User: An arginine on one helix of the target, a HAD family hydrolase from Actinomycetes, meets a leucine, an aspartate and a methionine from my nanobody. How should I read mutations around this site?

Target: MRGLIVDYFGVLDGTEEDRESWREIFIGARANDVRLAVLSNEPEGPGADRVREDARAYGIDHVVLSGLTGVEKPDPEAFLEAARRLELEPRECVMVDDAIENVLGAVQTGMIGVFYQVFDRAAVEIRGLLGLDEAV

Starting nanobody: EVKLVESGGGLVQPGGSLRLSCAASGFTVSSNLMGWYRQTPGKQRDLVADIMKSGSTFYGDSVKGRFTISRDNTKNTVYLQMNSLKPEDTAVYYCARIVALLFGVAFYWGQGTQVTVSS

Co-folded model of the target and the binder:
């Protein structure tokens, strides 16, 4: 896979231990030339500002917020906009979300969906999909 | 065998410019995620900028618009052009090769080069 699109709330906003592990995944993804985006149903305001700030701290340049696009997950247009920002086809993208409706919506566009429940389980699937298992 | 040698650091006045160089051996810079990090005493190393295999770049908020990362594949060298320098940019700057591993990430660091911005 060439793209990783991640929900923010319920996924990236966890414990500091989980955040450090996410930073490691995102650095590894960039090292494998995987493009990164956050896709969040969030109106403009303090919440959107936090999403942008934390995405930048994770090294993620593309932040797609419903308050700016006017479309929300699970509408297919939300996922297609994220893929378009990454300049990728949906079939090249992984969508990680803690809401099953959003995961199913992403799959309808041709993306691979990862239903996020706990970091350790999701991380195994994500690393496998992104090819982050290459030995030095 | 992997080697990174930084150069170009020094003392400069606020508003000045410096160009850091990172000469690499033992691997090809264009085939790796390459980055510049900086560190002040008592703090962890912070990302300044990186450049992906594809050529895509990322910058930390405090340097965006002022610093430019680039590479010259014929010289196997990565550069950091630093403009409009501020006292807050004072740090040791490290070049890094960043490699994804099975269960983590490996950083291959240079020795570092000191940048001091002082009036």
């Amino acid at each position: 896979m060439r793209g990783l699109i991640v929900d923010y709330f319920g996924v990236l906003d966890g414990t500091e231990e989980d955040r450090e592990s996410w930073r490691e995944i995102f650095i590894g993804a960039r090292a494998n030339d995987v493009r990164l985006a956050v896709l969040s149903n969030e109106p403009e305001g303090p919440g959107a500002d936090r999403v942008r700030e934390d995405a930048r701290a994770y090294g993620i340049d593309h932040v797609v917020l419903s308050g700016l696009t006017g479309v929300e997950k699970p509408d297919p247009e939300a996922f297609l906009e994220a893929a378009r920002r990454l300049e990728l086809e949906p079939r090249e993208c992984v969508m990680v979300d803690d809401a099953i409706e959003n995961v199913l919506g992403a799959v309808q566009t041709g993306m691979i969906g990862v239903f996020y429940q706990v970091f350790d389980r999701a991380a195994v699937e994500i690393r496998g999909l992104l090819g982050l298992d290459e030995a030095v | 065998e992997v080697k990174l040698v930084e150069s170009g650091g020094g003392l400069v006045q606020p508003g000045g410019s410096l160009r850091l160089s990172c000469a690499a051996s033992g691997f090809t810079v264009s085939s790796n995620l390459m980055g510049w990090y900086r560190q002040t005493p008592g703090k962890q190393r912070d990302l300044v900028a990186d450049i992906m295999k594809s050529g895509s770049t990322f910058y930390g908020d405090s340097v965006k618009g002022r610093f430019t990362i680039s590479r010259d594949n014929t010289k196997n060298t990565v550069y950091l052009q630093m403009n409009s320098l501020k006292p807050e940019d004072t740090a040791v700057y490290y070049c890094a090769r960043i490699v994804a591993l099975l269960f983590g990430v490996a950083f291959y660091w240079g020795q570092g080069t000191q940048v001091t911005v002082s009036s």

Advisor: All structures and binding effects here are computed, not measured. Each round is compared with the baseline, the best design so far. Numbering is sequential along each chain, not by antibody convention.

User: Would you expect F58D, in CDR2, to help engagement?

Advisor: No, it should hinder it severely. F58 lies against the target's R56, G59 and D61, while the variant has no reliable pose. Aspartate probably sacrifices that packing and repels target D61.

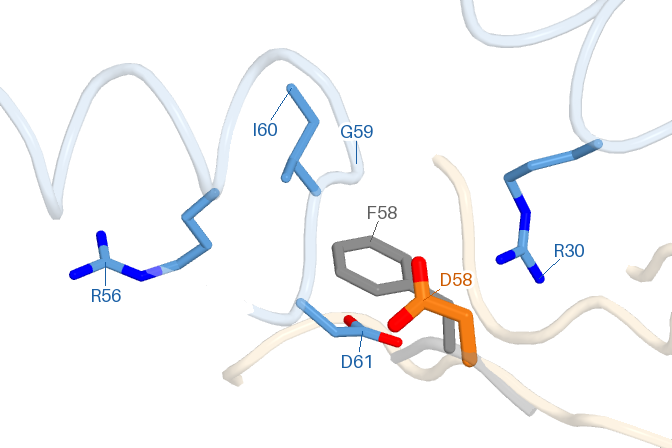
F58D beside target R56, G59 and D61, with the old side chain gray, the new orange and the target blue. The close-ups each come from a single predicted structure, whose polar contacts are dashed; the discussion ignores those that don't recur across predictions.

User: Would L102P, in CDR3, be a gain or a loss?

Advisor: A predicted gain. Leucine contacts target D133; proline also reaches E134 and A135, perhaps because its ring stiffens CDR3 against that loop. L102P joins the baseline.

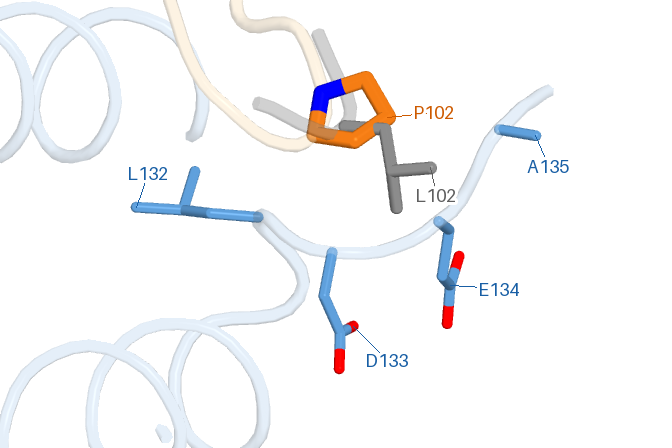
L102P beside target D133, E134 and A135.

User: Is S54T affinity-enhancing, affinity-reducing or affinity-neutral?

Advisor: Strongly affinity-reducing, as modelled. In CDR2, S54 hydrogen-bonds to target D33 through both backbone and side chain. Threonine loses both bonds, possibly because its branched side chain fits poorly.

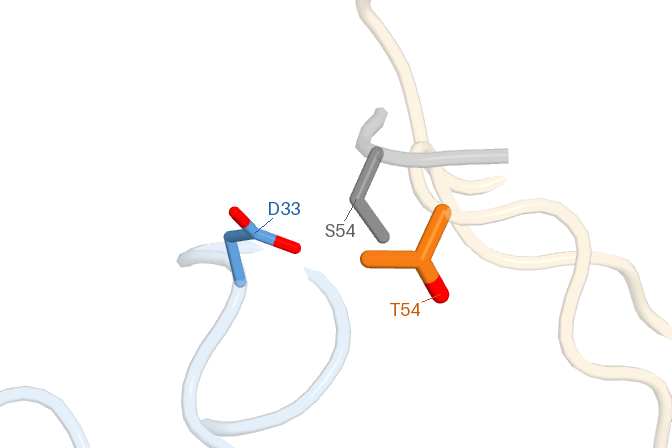
S54T beside target D33.

User: Is binding increased, decreased or unchanged with M52V?

Advisor: Predicted binding is greatly decreased. M52, in CDR2, rests on target R30 and D33, and the variant cannot be placed confidently. Valine may be too short to span them.

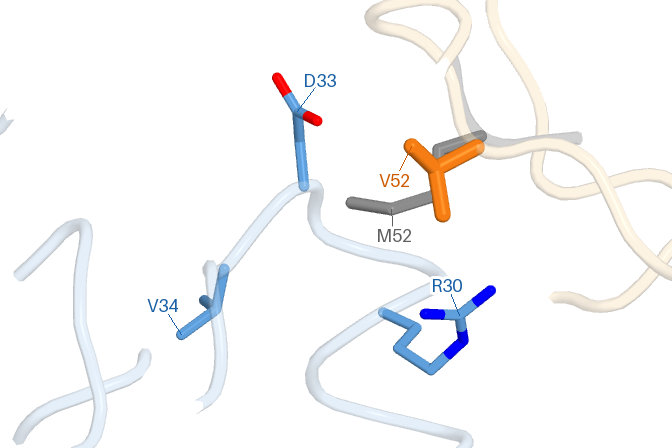
M52V beside target R30 and D33.

User: Might a variant with L33R, D50L and P102L bind more poorly?

Advisor: Yes, much poorer binding is expected, with no dependable pose. In the baseline, CDR1's L33 contacts target R30 and A31, CDR2's D50 forms a salt bridge with R30, and P102 meets the target's D133 loop. Removing a negative charge and adding a positive one near R30 looks unfavorable, but no mutation is isolated.

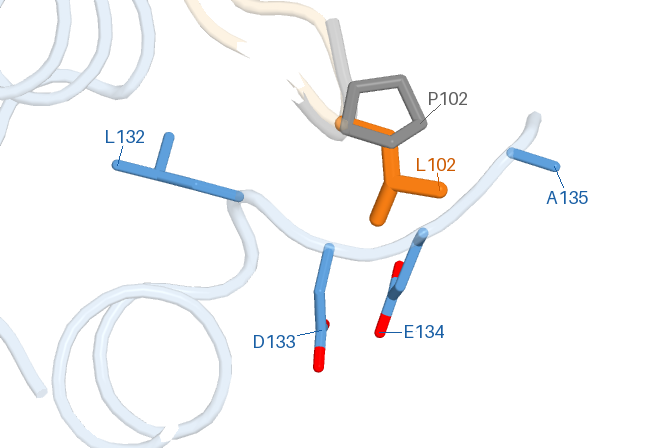
P102L, overlaid on the earlier pose, beside target D133, E134 and A135.

User: Sort D50W with M52Y and I98W: stronger binder, weaker binder or no change?

Advisor: A far weaker binder, by prediction, with uncertain placement. D50 and M52 engage target R30, while CDR3's I98 grazes target I27 and A31. The salt-bridging acid is gone, and the aromatics may crowd this patch.

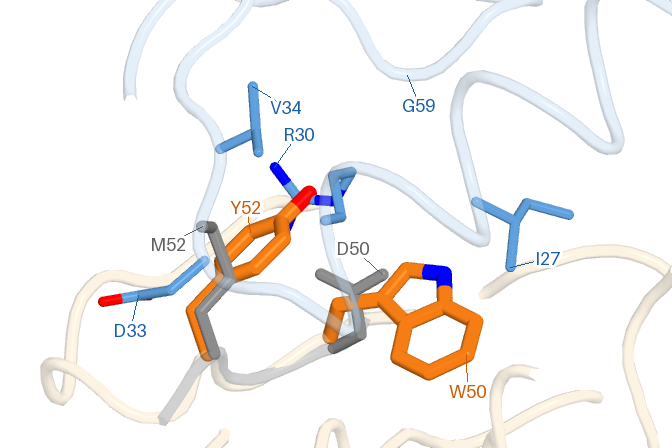
M52Y and D50W, overlaid on the earlier pose, beside target I27, R30 and D33.

User: Would you expect S54G to help engagement?

Advisor: No, predicted engagement is about the same, so serine stays. Glycine loses the side-chain hydrogen bond to target D33 but keeps the backbone one. Since threonine loses both, the backbone bond seems the more important.

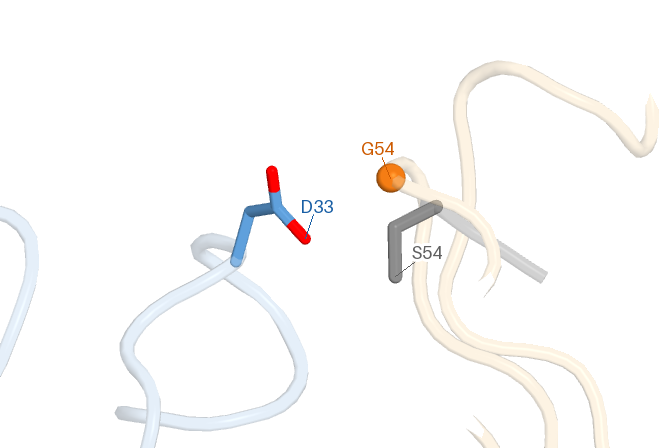
S54G beside target D33.

User: Would M52D, S54K and F58M together be a gain or a loss?

Advisor: A large predicted loss. The original residues engage target R30, D33 and the patch around G59; the variant finds no convincing pose. An acid near target D33 and the missing aromatic ring could both contribute.

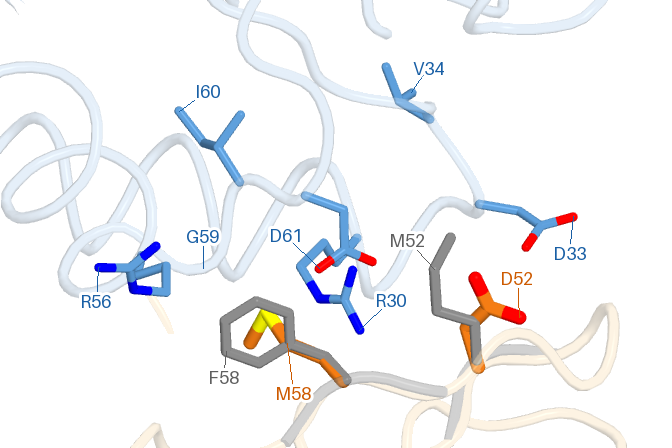
F58M and M52D, overlaid on the earlier pose, beside target R30, D33, R56 and D61.

User: How would you categorise K53M with T57Y and L101I?

Advisor: Affinity-enhancing, in the prediction. K53 hydrogen-bonds to target A31's backbone and contacts D33, whereas M53 lies against target N32 and D33. Binder positions 57 and 101 only skim the target before and after, and P102 loses its packing against target D133. These contacts don't clearly explain the gain. All three mutations enter the baseline.

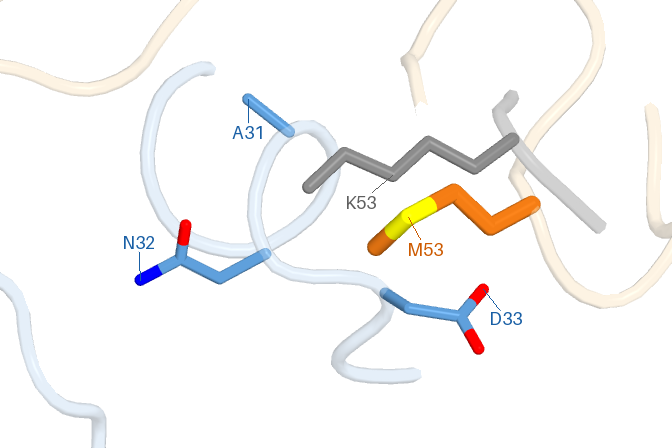
K53M beside target A31, N32 and D33.

User: How would you classify the effect of L33M on binding?

Advisor: Sharply decreased, as computed. L33 sits against target R30 and A31, and methionine yields no trustworthy pose. Both are hydrophobic, so leucine's branched shape probably matters.

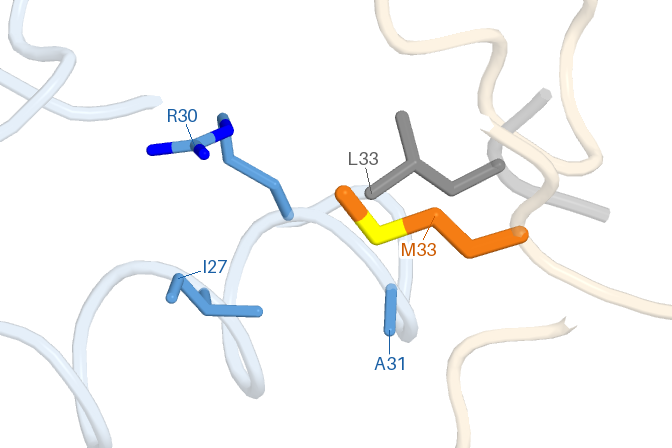
L33M beside target I27, R30 and A31.

User: Might combining F58W, I101V and P102F weaken binding?

Advisor: Yes, far poorer binding is expected, and the pose is unresolved. F58 covers the target's G59 patch, I101 brushes target L132, and P102 meets target E134 and A135. Larger rings may not fit, though the mutations' effects cannot be separated.

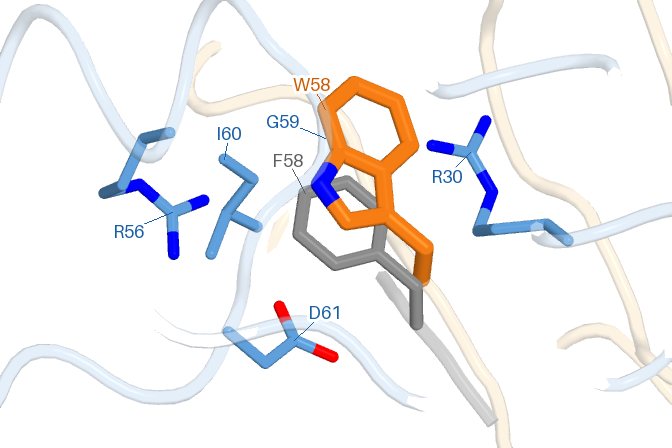
F58W beside target R56, G59 and D61.

User: Which bin for S56W: stronger, weaker or no change?

Advisor: A much stronger predicted binder. This CDR2 serine hardly reaches target R35, while tryptophan spreads across R35, H62, L86 and E87. Its broad ring probably buries surface that serine leaves open. S56W joins the baseline.

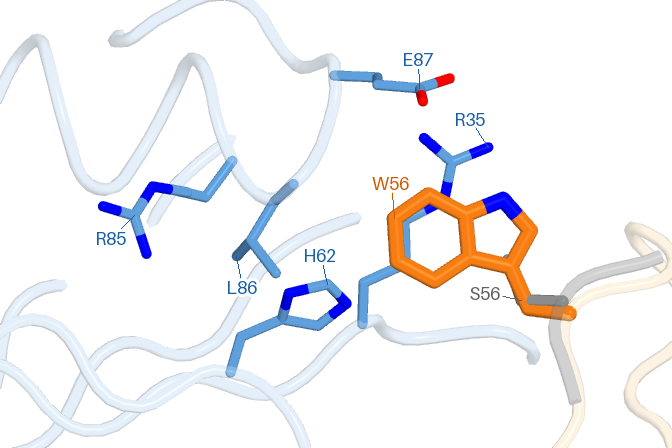
S56W beside target R35, H62, L86 and E87.

User: Would W56E with F58S and Y59W help engagement?

Advisor: No, it should hinder it greatly. E56 trades tryptophan's packing for a hydrogen bond to target H62, S58 only grazes phenylalanine's patch, and M53 loses its packing against target N32. Binder position 59 keeps its backbone hydrogen bond to target R56. Lost aromatic packing is the likely cause.

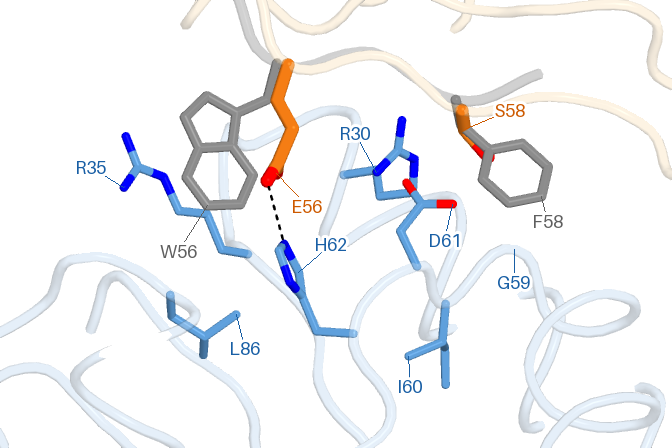
W56E and F58S beside target R35, G59, D61 and H62.

User: Would W56Y be a gain or a loss?

Advisor: A predicted loss. Tyrosine still rests on target R35 and H62, and adds a hydrogen bond to H62, but no longer covers L86 and E87. The bond apparently cannot make up for the smaller ring.

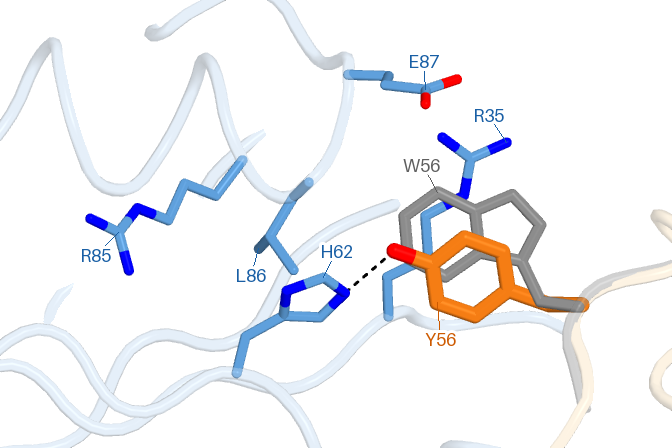
W56Y beside target R35, H62, L86 and E87.

User: Categorise W56Y together with Y59W and V99L.

Advisor: Strongly affinity-reducing, as modelled. Of tryptophan's partners, Y56 keeps only target R35 and H62, here without a hydrogen bond. W59 retains the backbone bond to target R56, and binder position 99 still just brushes target A31. The drop exceeds that of W56Y alone, but neither added mutation can be singled out.

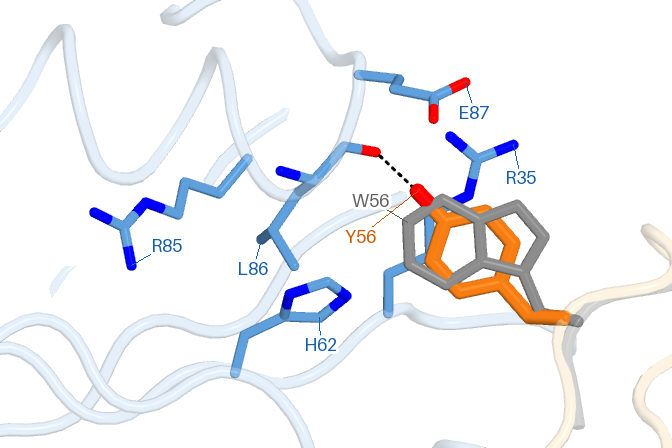
W56Y with target R35, H62, L86 and E87.

User: Does W56R leave binding increased, decreased or unchanged?

Advisor: Greatly decreased, by prediction. Arginine gains a salt bridge to target E87 and still contacts R35, but loses the packing against H62 and L86. Binder Y59 also loses its backbone bond to target R56. These losses, plus repulsion from the positive R35, probably outweigh the new bridge.

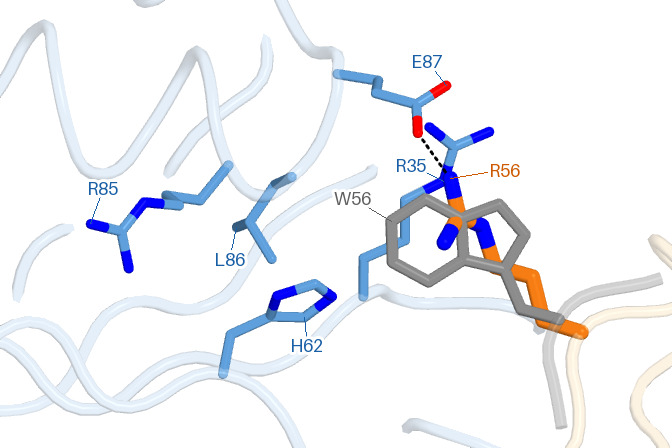
W56R beside target R35, H62 and E87.

User: Might Y57D bind more poorly?

Advisor: No, predicted binding is similar. Tyrosine only grazes target R30 and D61, and aspartate only the latter, suggesting that this CDR2 side chain contributes little. The baseline keeps Y57.

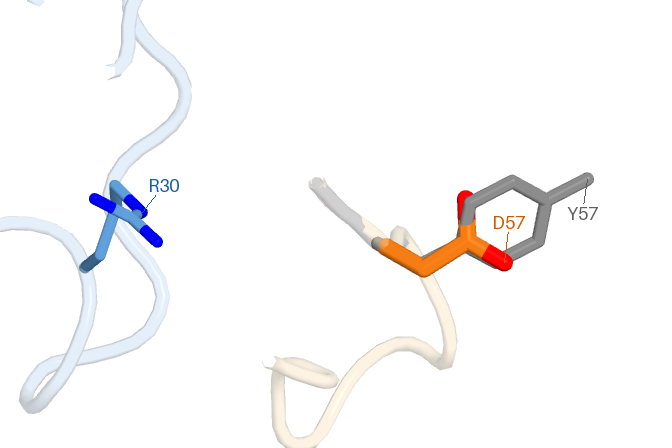
Y57D beside target R30.

User: Which design comes out best overall?

Advisor: The one carrying K53M, S56W, T57Y, L101I and L102P. It is predicted to bind far better than the start, with a confidently modelled interface.

Its sequence: EVKLVESGGGLVQPGGSLRLSCAASGFTVSSNLMGWYRQTPGKQRDLVADIMMSGWYFYGDSVKGRFTISRDNTKNTVYLQMNSLKPEDTAVYYCARIVAIPFGVAFYWGQGTQVTVSS

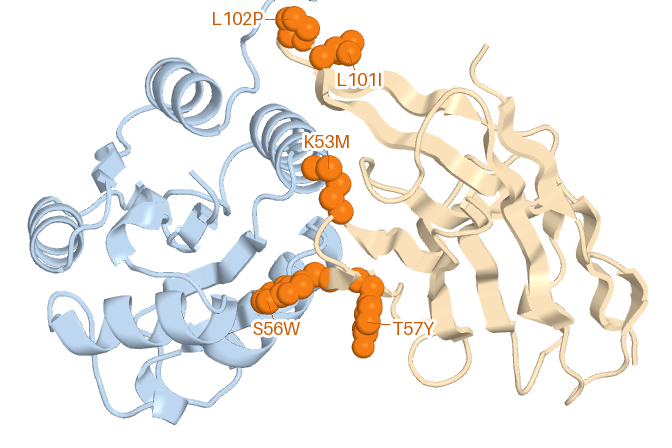
The final complex, with the target pale blue, the binder pale orange and side chains that differ from the start as orange spheres.

User: What does this target want from a binder?

Advisor: The predictions favor an interface carried largely by CDR2. They prefer tryptophan at binder position 56, covering target R35, H62, L86 and E87, and phenylalanine at 58, against target R56, G59 and D61. Around target R30, they favor the binder's branched L33, long M52 and acidic D50, although D50 is never changed alone. Binder position 54 suits serine or glycine, which preserve the backbone bond to target D33. In CDR3, proline at 102 suits target E134 and A135.

The predictions disfavor valine at binder position 52, threonine at 54, methionine at 33, aspartate at 58, and charge or a smaller ring at 56, where a new polar bond does not appear to repay lost packing.